The binder covers a mostly helical surface on Cmr5, a CRISPR type III-B/RAMP module-associated protein from Bacillota. The patch combines small hydrophobic and aromatic side chains with polar turns and several positive charges.

Target sequence: MKQVCEKENNKTKTEYRALVRSLPSMIQTNGFAAVIAFLYAKRLKNTPHQKVYQTIFDWLKQQGILNSSDKEFIEAVTKQNRDGYKRMTWETMSLLDWLKRFAEGMIEVEPIKRQEAE

Starting 66-residue minibinder: DDDDDDDDEEFMRRFRRMGGAEIDRAVLDKIDDDDELRRYLREVVRLVAAGRYDELVRLYASVVNR

Predicted structure:
């Protein structure tokens, strides 16, 4: 009963870690825009994809690479000039390296996270 | 059906083999006009969002083989 819920939660965390680990290679070999469009296409039915998509968008706005007034990440990607596109890619790769490290730490901290203290 | 995400990732990995190198670098070597780049990016986004990966492969080939 509790194990069924924990298995589903662990599956989502496992999928998030796997996604974050694979994205740098995907960006480097398939292109940044293709990867963002891939995340966009899967975001409504896949929580890990939605989380990563939004995290990247928020980060790029925070770094000043995208406008804080931009409402749609996927549209902002297609409006870039050459320099802006390169900056988005470089900054996103840096973020993904951090996310990969934090996702591994979060999963290790959470394997013993149960609802007993609540 | 085990992992639809794994199938998508394997498809994207197979796609990169067609280029043999970093796709963005190859594209930026051929497209140095900002308006042309934006049109290319819109097409990439449209094709990926629609799952039209065979057409995406052809788009990449047409740009890098100019």
């Amino acid at each position: 009963m509790k194990q069924v819920c924990e298995k589903e939660n662990n599956k989502t965390k496992t999928e998030y870690r796997a996604l974050v680990r694979s994205l740098p290679s995907m960006i480097q070999t398939n292109g940044f825009a293709a990867v963002i469009a891939f995340l966009y296409a899967k975001r409504l039915k896949n929580t890990p994809h939605q989380k990563v998509y939004q995290t990247i968008f928020d980060w790029l706005k925070q770094q000043g690479i995208l406008n804080s007034s931009d409402k749609e990440f996927i549209e902002a990607v297609t409006k870039q000039n050459r320099d802006g596109y390169k900056r988005m890619t470089w900054e996103t790769m840096s973020l993904l390296d951090w996310l990969k490290r934090f996702a591994e730490g979060m999963i290790e901290v959470e394997p013993i996270k149960r609802q007993e203290a609540e | 059906d085990d992992d639809d995400d794994d199938d998508d990732e394997e498809f994207m990995r197979r796609f990169r083999r067609m280029g043999g190198a970093e796709i963005d670098r190859a594209v930026l070597d051929k497209i140095d006009d900002d308006d042309e780049l934006r049109r290319y990016l819109r097409e990439v986004v449209r094709l990926v969002a629609a799952g039209r990966y065979d057409e995406l492969v052809r788009l990449y080939a047409s740009v890098v083989n100019r």

All structures and binding changes here are computational predictions, not observations. The binder's first helix lies against target M26, N30 and F38, its second reaches target Y85 and K86, and its third crosses target A34, A37 and T78. Each variant is built on the template, meaning the best design so far.

The first variant combines D8→N, A21→T, D24→S and L28→F. Originally D8 forms a salt bridge with target K42, A21 grazes target T29, D24 hydrogen-bonds to target Y85 and the F32 backbone, and L28 rests against target K86. The predicted verdict is an impaired binder. F28 adds packing, but N8 loses the salt bridge and S24 loses the hydrogen bonds, so the missing polar contacts may outweigh the gain.

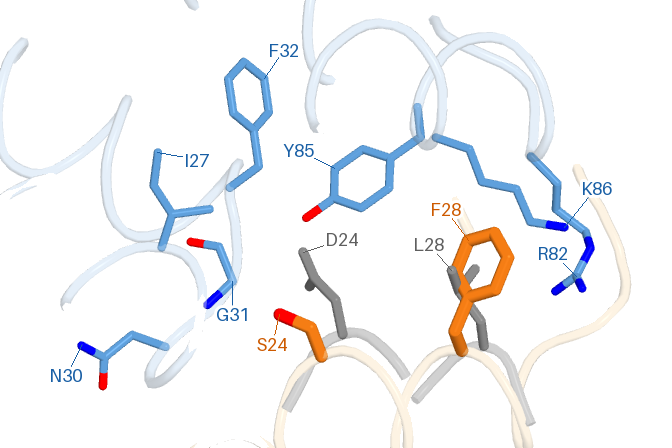
D24→S and L28→F, with old side chains gray, new ones orange and target residues, including F32, R82 and Y85, blue. Only one of the repeated predictions is pictured each time, with dashes for its possible hydrogen bonds; the text follows the consensus of the predictions, so the two can differ.

Next come D4→S, E22→N and A49→V. D4 and A49 only brush target K42 and A41, respectively, while E22 leans on target Q28. This set improves predicted binding and becomes the template. S4 and N22 make only glancing contacts, but V49 now meets target Y40. The larger hydrophobic side chain plausibly extends the third helix's packing, though its contribution isn't isolated.

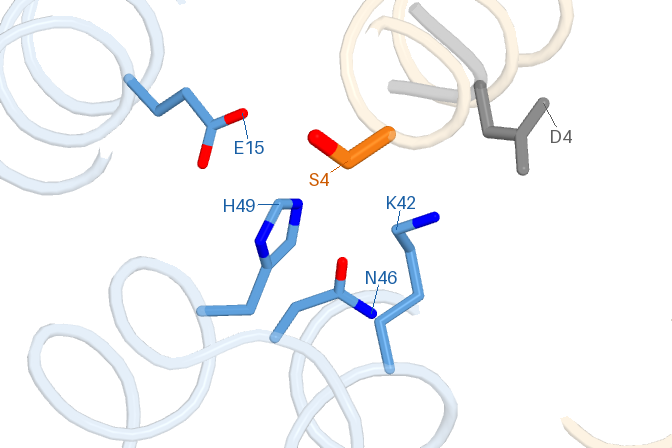
D4→S beside target E15, K42, N46 and H49.

Now take S4→H, R38→Y and L41→H. S4 is peripheral, R38 hydrogen-bonds to the target backbone at K79 and Q80, and L41 sits against target T78 and Y85. With these in place, the binder is expected to bind about the same, so the template stays. Y38 gives up the hydrogen bonds but lies against target T78 and K79, and H41 keeps leucine's neighbours while adding target A33. Ring packing may offset the lost bonds.

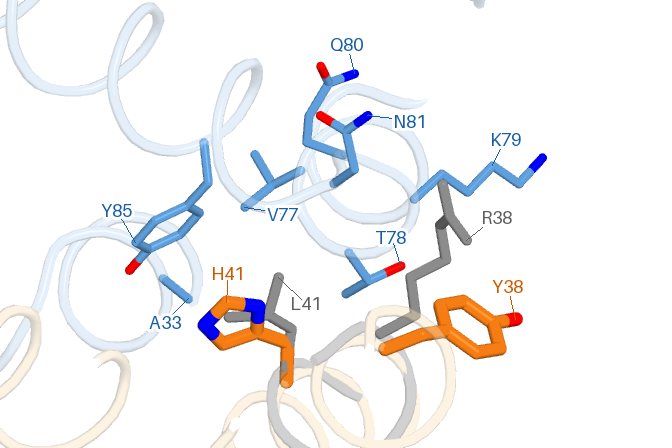
R38→Y and L41→H with target A33, T78, K79 and Y85.

With D8→T, F11→S and L28→Q, the contacts at stake are D8's with target F38 and H49, F11's across the target patch around M26 and F38, and L28's with target R82 and K86. Modelling suggests essentially unchanged binding. S11 leaves the interface and T8 nearly does, while Q28 keeps leucine's contacts. Binder M12 picks up target F38, perhaps compensating for the missing ring.

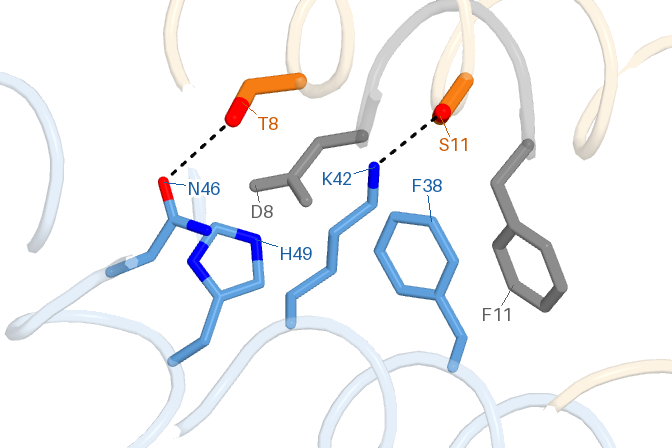
F11→S and D8→T near target F38, K42 and H49, with the old binder overlaid on the new pose.

L28→S, R38→N and V44→F alter residues touching target R82 and K86, target K79 through N81, and target A33 and A34, respectively. For this variant, predicted affinity declines sharply. N38 still bonds to the target backbone, but S28 hardly reaches the target, F44 keeps only target A34, and binder F11 and V48 both lose that alanine. Phenylalanine may be too bulky where the helices sit close, although the shortened residue 28 could also contribute.

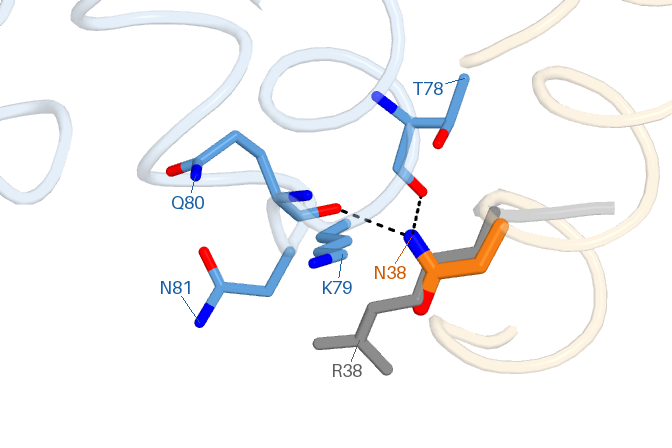
R38→N alongside target T78, K79, Q80 and N81.

F15→M, A21→G and I23→A cluster at the end of a target helix: F15 contacts target T29 and N30, A21 skims target Q28, and I23 touches target T29. The computed verdict is an improved binder, and all three changes carry forward. A23 makes a backbone-to-backbone hydrogen bond with target Q28, while target N30 gains a bond from M15's backbone and packing from binder M18. Less bulk probably lets the main chain approach this polar turn.

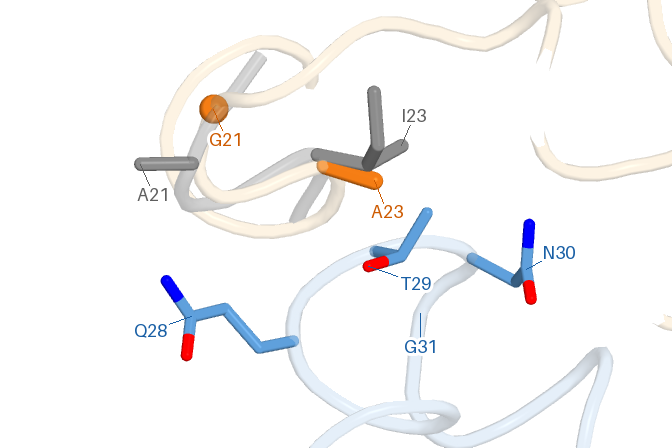
I23→A and A21→G against target Q28 through G31.

Then there are F11→I, A23→Q and R38→A. F11 covers target M26, N30 and F38, A23 bonds to target Q28, and R38 engages target K79 through N81. The combination leaves predicted binding about where it was. I11 contacts target F38 and K42, Q23 bonds to the target T29 backbone instead, and A38 scarcely touches anything. Arginine's bonds therefore look dispensable, unless the other changes compensate.

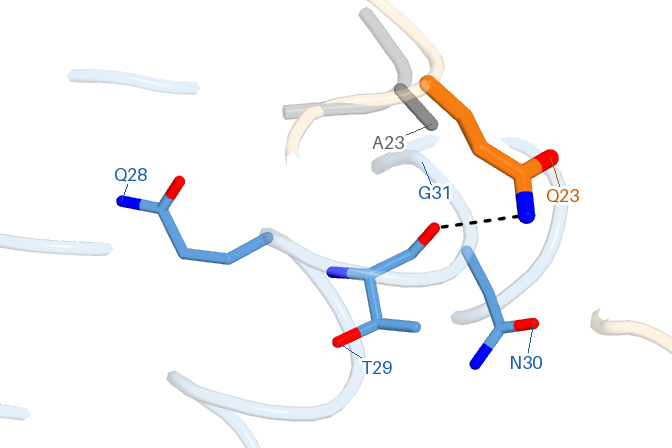
A23→Q with target Q28, T29, N30 and G31.

Consider A23→I, I31→K and R42→Y. A23 and I31 bond through their backbones to target Q28 and R82, respectively, and R42 rests on target T78. With these changes, the binder is expected to bind far worse. I23 loses its bond, Y42 largely leaves target T78, and K31 keeps its bond but brings positive charge near target R82. Glutamine at 23 lost the same bond without a net penalty, so isoleucine's shape, charge repulsion or the loss of binder R42 are likelier explanations.

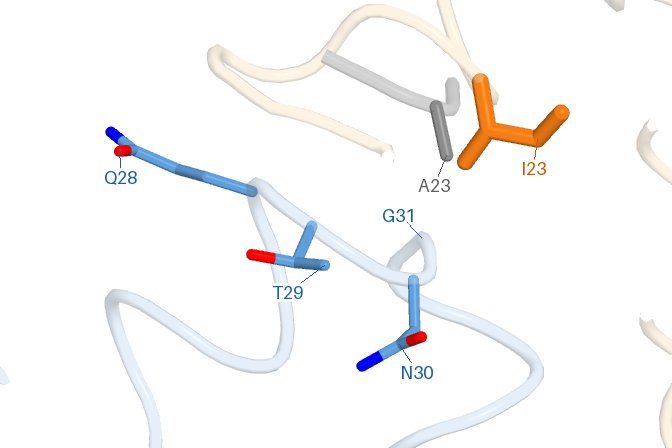
A23→I facing target Q28 through G31.

In M18→V, G19→A and L37→Y, the outgoing methionine touches target N30, the glycine grazes target T29, and the leucine lies against target R82. The calculation suggests poorer binding. Y37 adds target Y85, but V18 and A19 make no lasting contact, and binder M15 loses its bond to target N30. Disturbing the end of the first helix could be responsible, as could tyrosine's bulk.

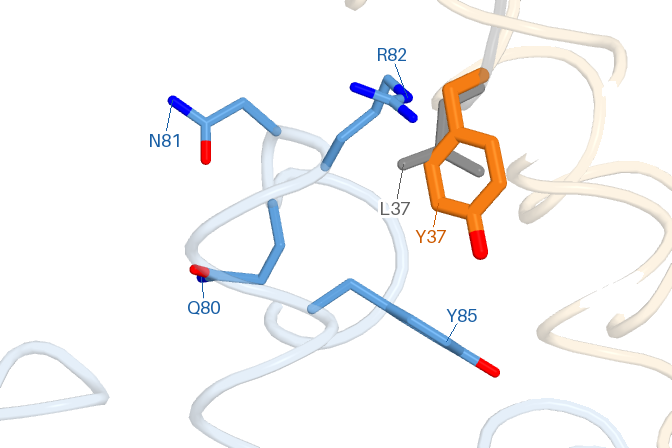
L37→Y near target Q80, N81, R82 and Y85.

Another variant carries D1→N, D8→A and A23→V. D1 has no stable partner, D8 contacts target F38, K42 and H49, and A23 bonds to target Q28. Predicted affinity holds steady. A8 retains only target F38, while V23 trades the hydrogen bond for packing along target T29 to G31. Binder M15's bond and M18's packing to target N30 disappear here too, so those losses alone don't explain the preceding declines.

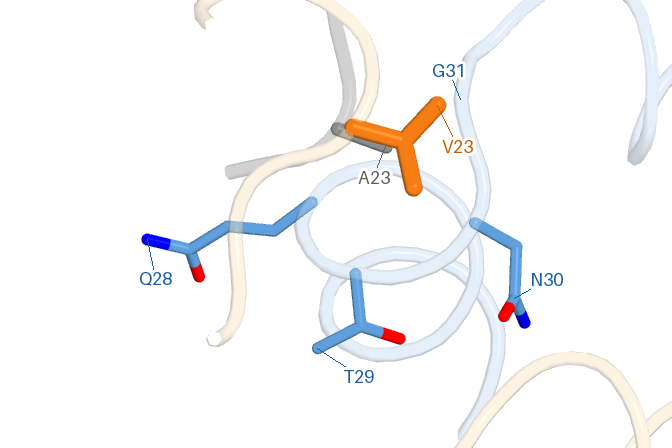
A23→V beside target Q28, T29, N30 and G31.

D34→G, R38→Y and Y53→F replace an aspartate bonded to the target R82 backbone, an arginine bonded to the target K79 and Q80 backbone, and a tyrosine just brushing target F38. The modelled verdict is an equivalent binder. G34 and F53 have no persistent contacts, and Y38 again lies on target T78 and K79. The contacts don't explain why these losses cost so little.

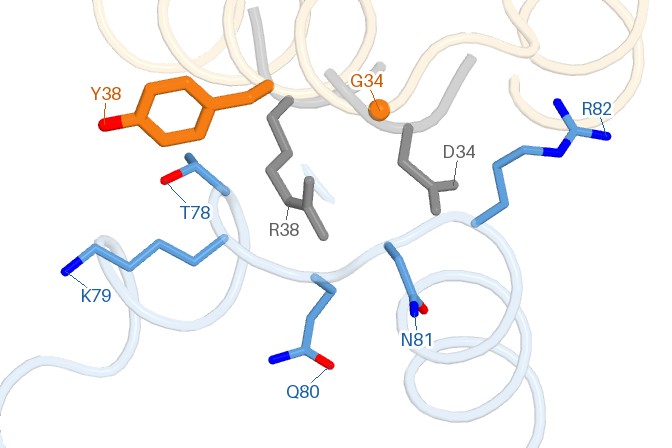
R38→Y and D34→G along target T78 through R82.

For D8→A, M12→Q and N22→D, the original partners are target F38, K42 and H49 for D8, target M26 for M12, and target Q28 for N22. Together they hardly move predicted binding. Q12 keeps methionine's contact, while A8 and D22 barely reach the surface. Binder D7 takes over the salt bridge to target K42, suggesting that a neighbouring acid can serve this lysine.

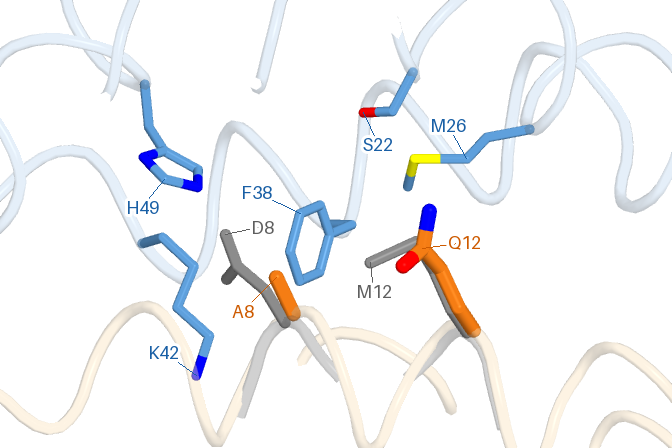
D8→A and M12→Q with target M26, F38, K42 and H49.

Next are D1→N, D8→Q, G51→E and A61→L. Of the old residues, only D8 has steady contacts, with target F38, K42 and H49. With this set, the binder is expected to bind better, and it becomes the template. Q8 hydrogen-bonds to target S22 while staying on target F38, and binder E51 and D7 both form salt bridges with target K42. This added polar pairing is a plausible cause. N1 and L61 remain off the interface, though indirect effects can't be excluded.

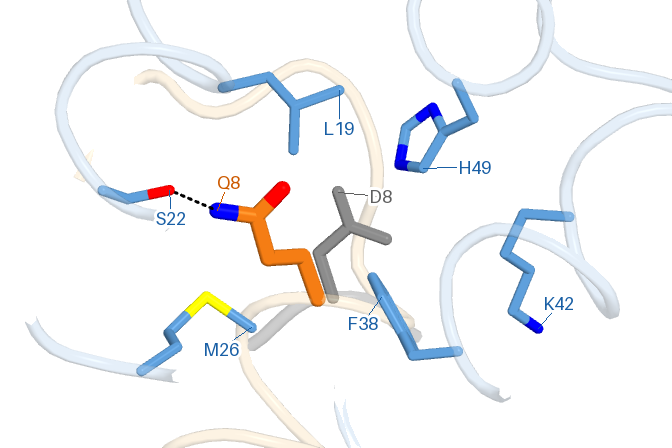
D8→Q among target S22, M26, F38 and K42.

M15→W, L28→R and V45→M affect M15's bond to target N30, L28's contacts with target R82 and K86, and V45's seat among target A37, I74 and T78. Modelling points to poorer binding. M45 reaches further, to target I36 and V77, but W15 loses the backbone bond and R28 sits close to the positive target R82 and K86. Repulsion is a reasonable suspect, with added bulk elsewhere also possible.

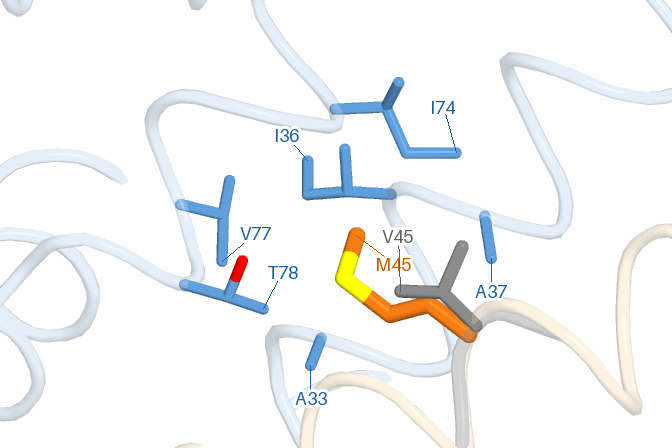
V45→M amid target A33, I36, A37, I74 and V77.

Now try F11→V, L37→V, L41→F and L56→V. F11 spans target M26, N30, A34 and F38, L37 touches target R82, L41 meets target T78 and Y85, and L56 skims target A34. Computed affinity declines. V11 keeps only target F38, V37 stays on target R82, F41 exchanges target T78 for A33, and V56 loses contact. Binder E51's salt bridge also goes. Since serine and isoleucine were tolerated at 11, crowding by F41 or poorer internal packing from the shortened leucines seems more likely than the lost ring alone.

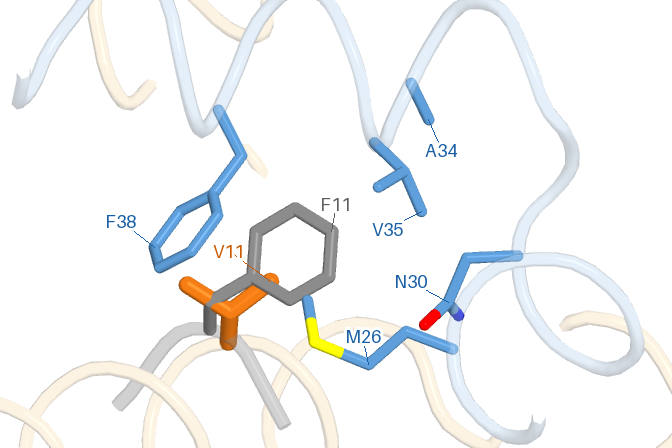
F11→V opposite target M26, N30, A34, V35 and F38.

Q8→V, L37→V and R38→I replace residues contacting target S22 and F38, target R82, and target K79 through N81, respectively. The predicted verdict is an equivalent binder, so the template stays. V8 settles against target M26 and F38, while V37 and I38 make only light contact. A new salt bridge between binder D34 and target R82 may help balance the lost hydrogen bonds.

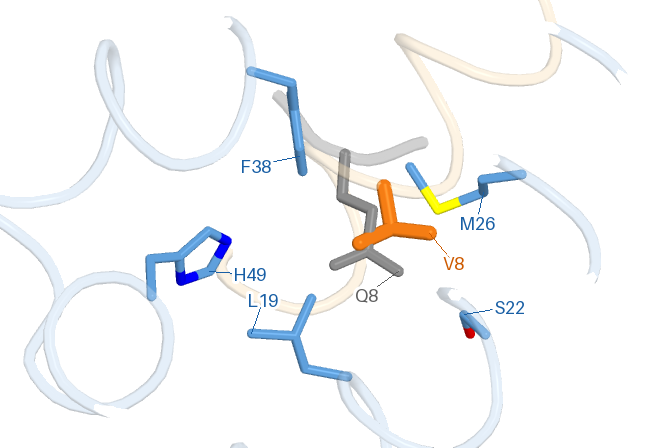
Q8→V near target L19, S22, M26 and F38.

The best design overall carries D1→N, D4→S, D8→Q, F15→M, A21→G, E22→N, I23→A, A49→V, G51→E and A61→L, and is predicted to bind far better than the start, with a confidently modelled interface.

Final sequence: NDDSDDDQEEFMRRMRRMGGGNADRAVLDKIDDDDELRRYLREVVRLVVAERYDELVRLYLSVVNR

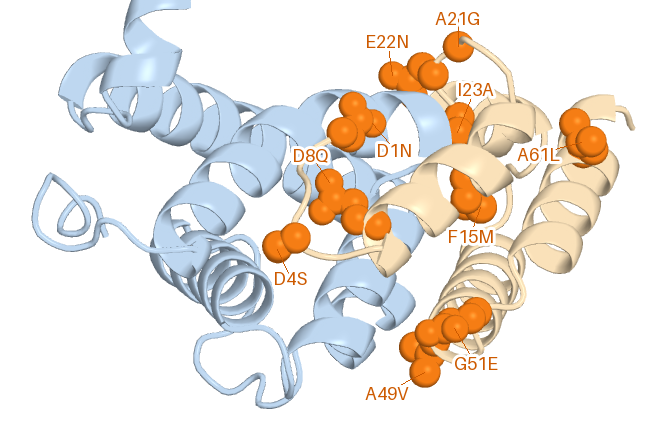
The final complex, with the target pale blue, the binder pale orange and side chains differing from the start as orange spheres.

Against this target, the predictions favor compact hydrophobic side chains at binder 44, 45, 48 and 49, covering target A33, A34, A37, F38 and Y40. They also favor methionines at binder 15 and 18 with small residues at 21 and 23, beside target Q28 to N30. Acids at binder 7 and 51 suit target K42, and binder D24 supplies hydrogen bonds to target Y85 and the F32 backbone. Binder 28 seems best with an uncharged, medium-length side chain such as leucine or glutamine, whereas 8, 11 and 38 tolerate considerable variety.

The predictions argue against positive charge at binder 28 or 31 near target R82, and against aromatic bulk at binder 37, 41, 42 or 44. Because every change came with others, each of these preferences remains an inference from grouped results.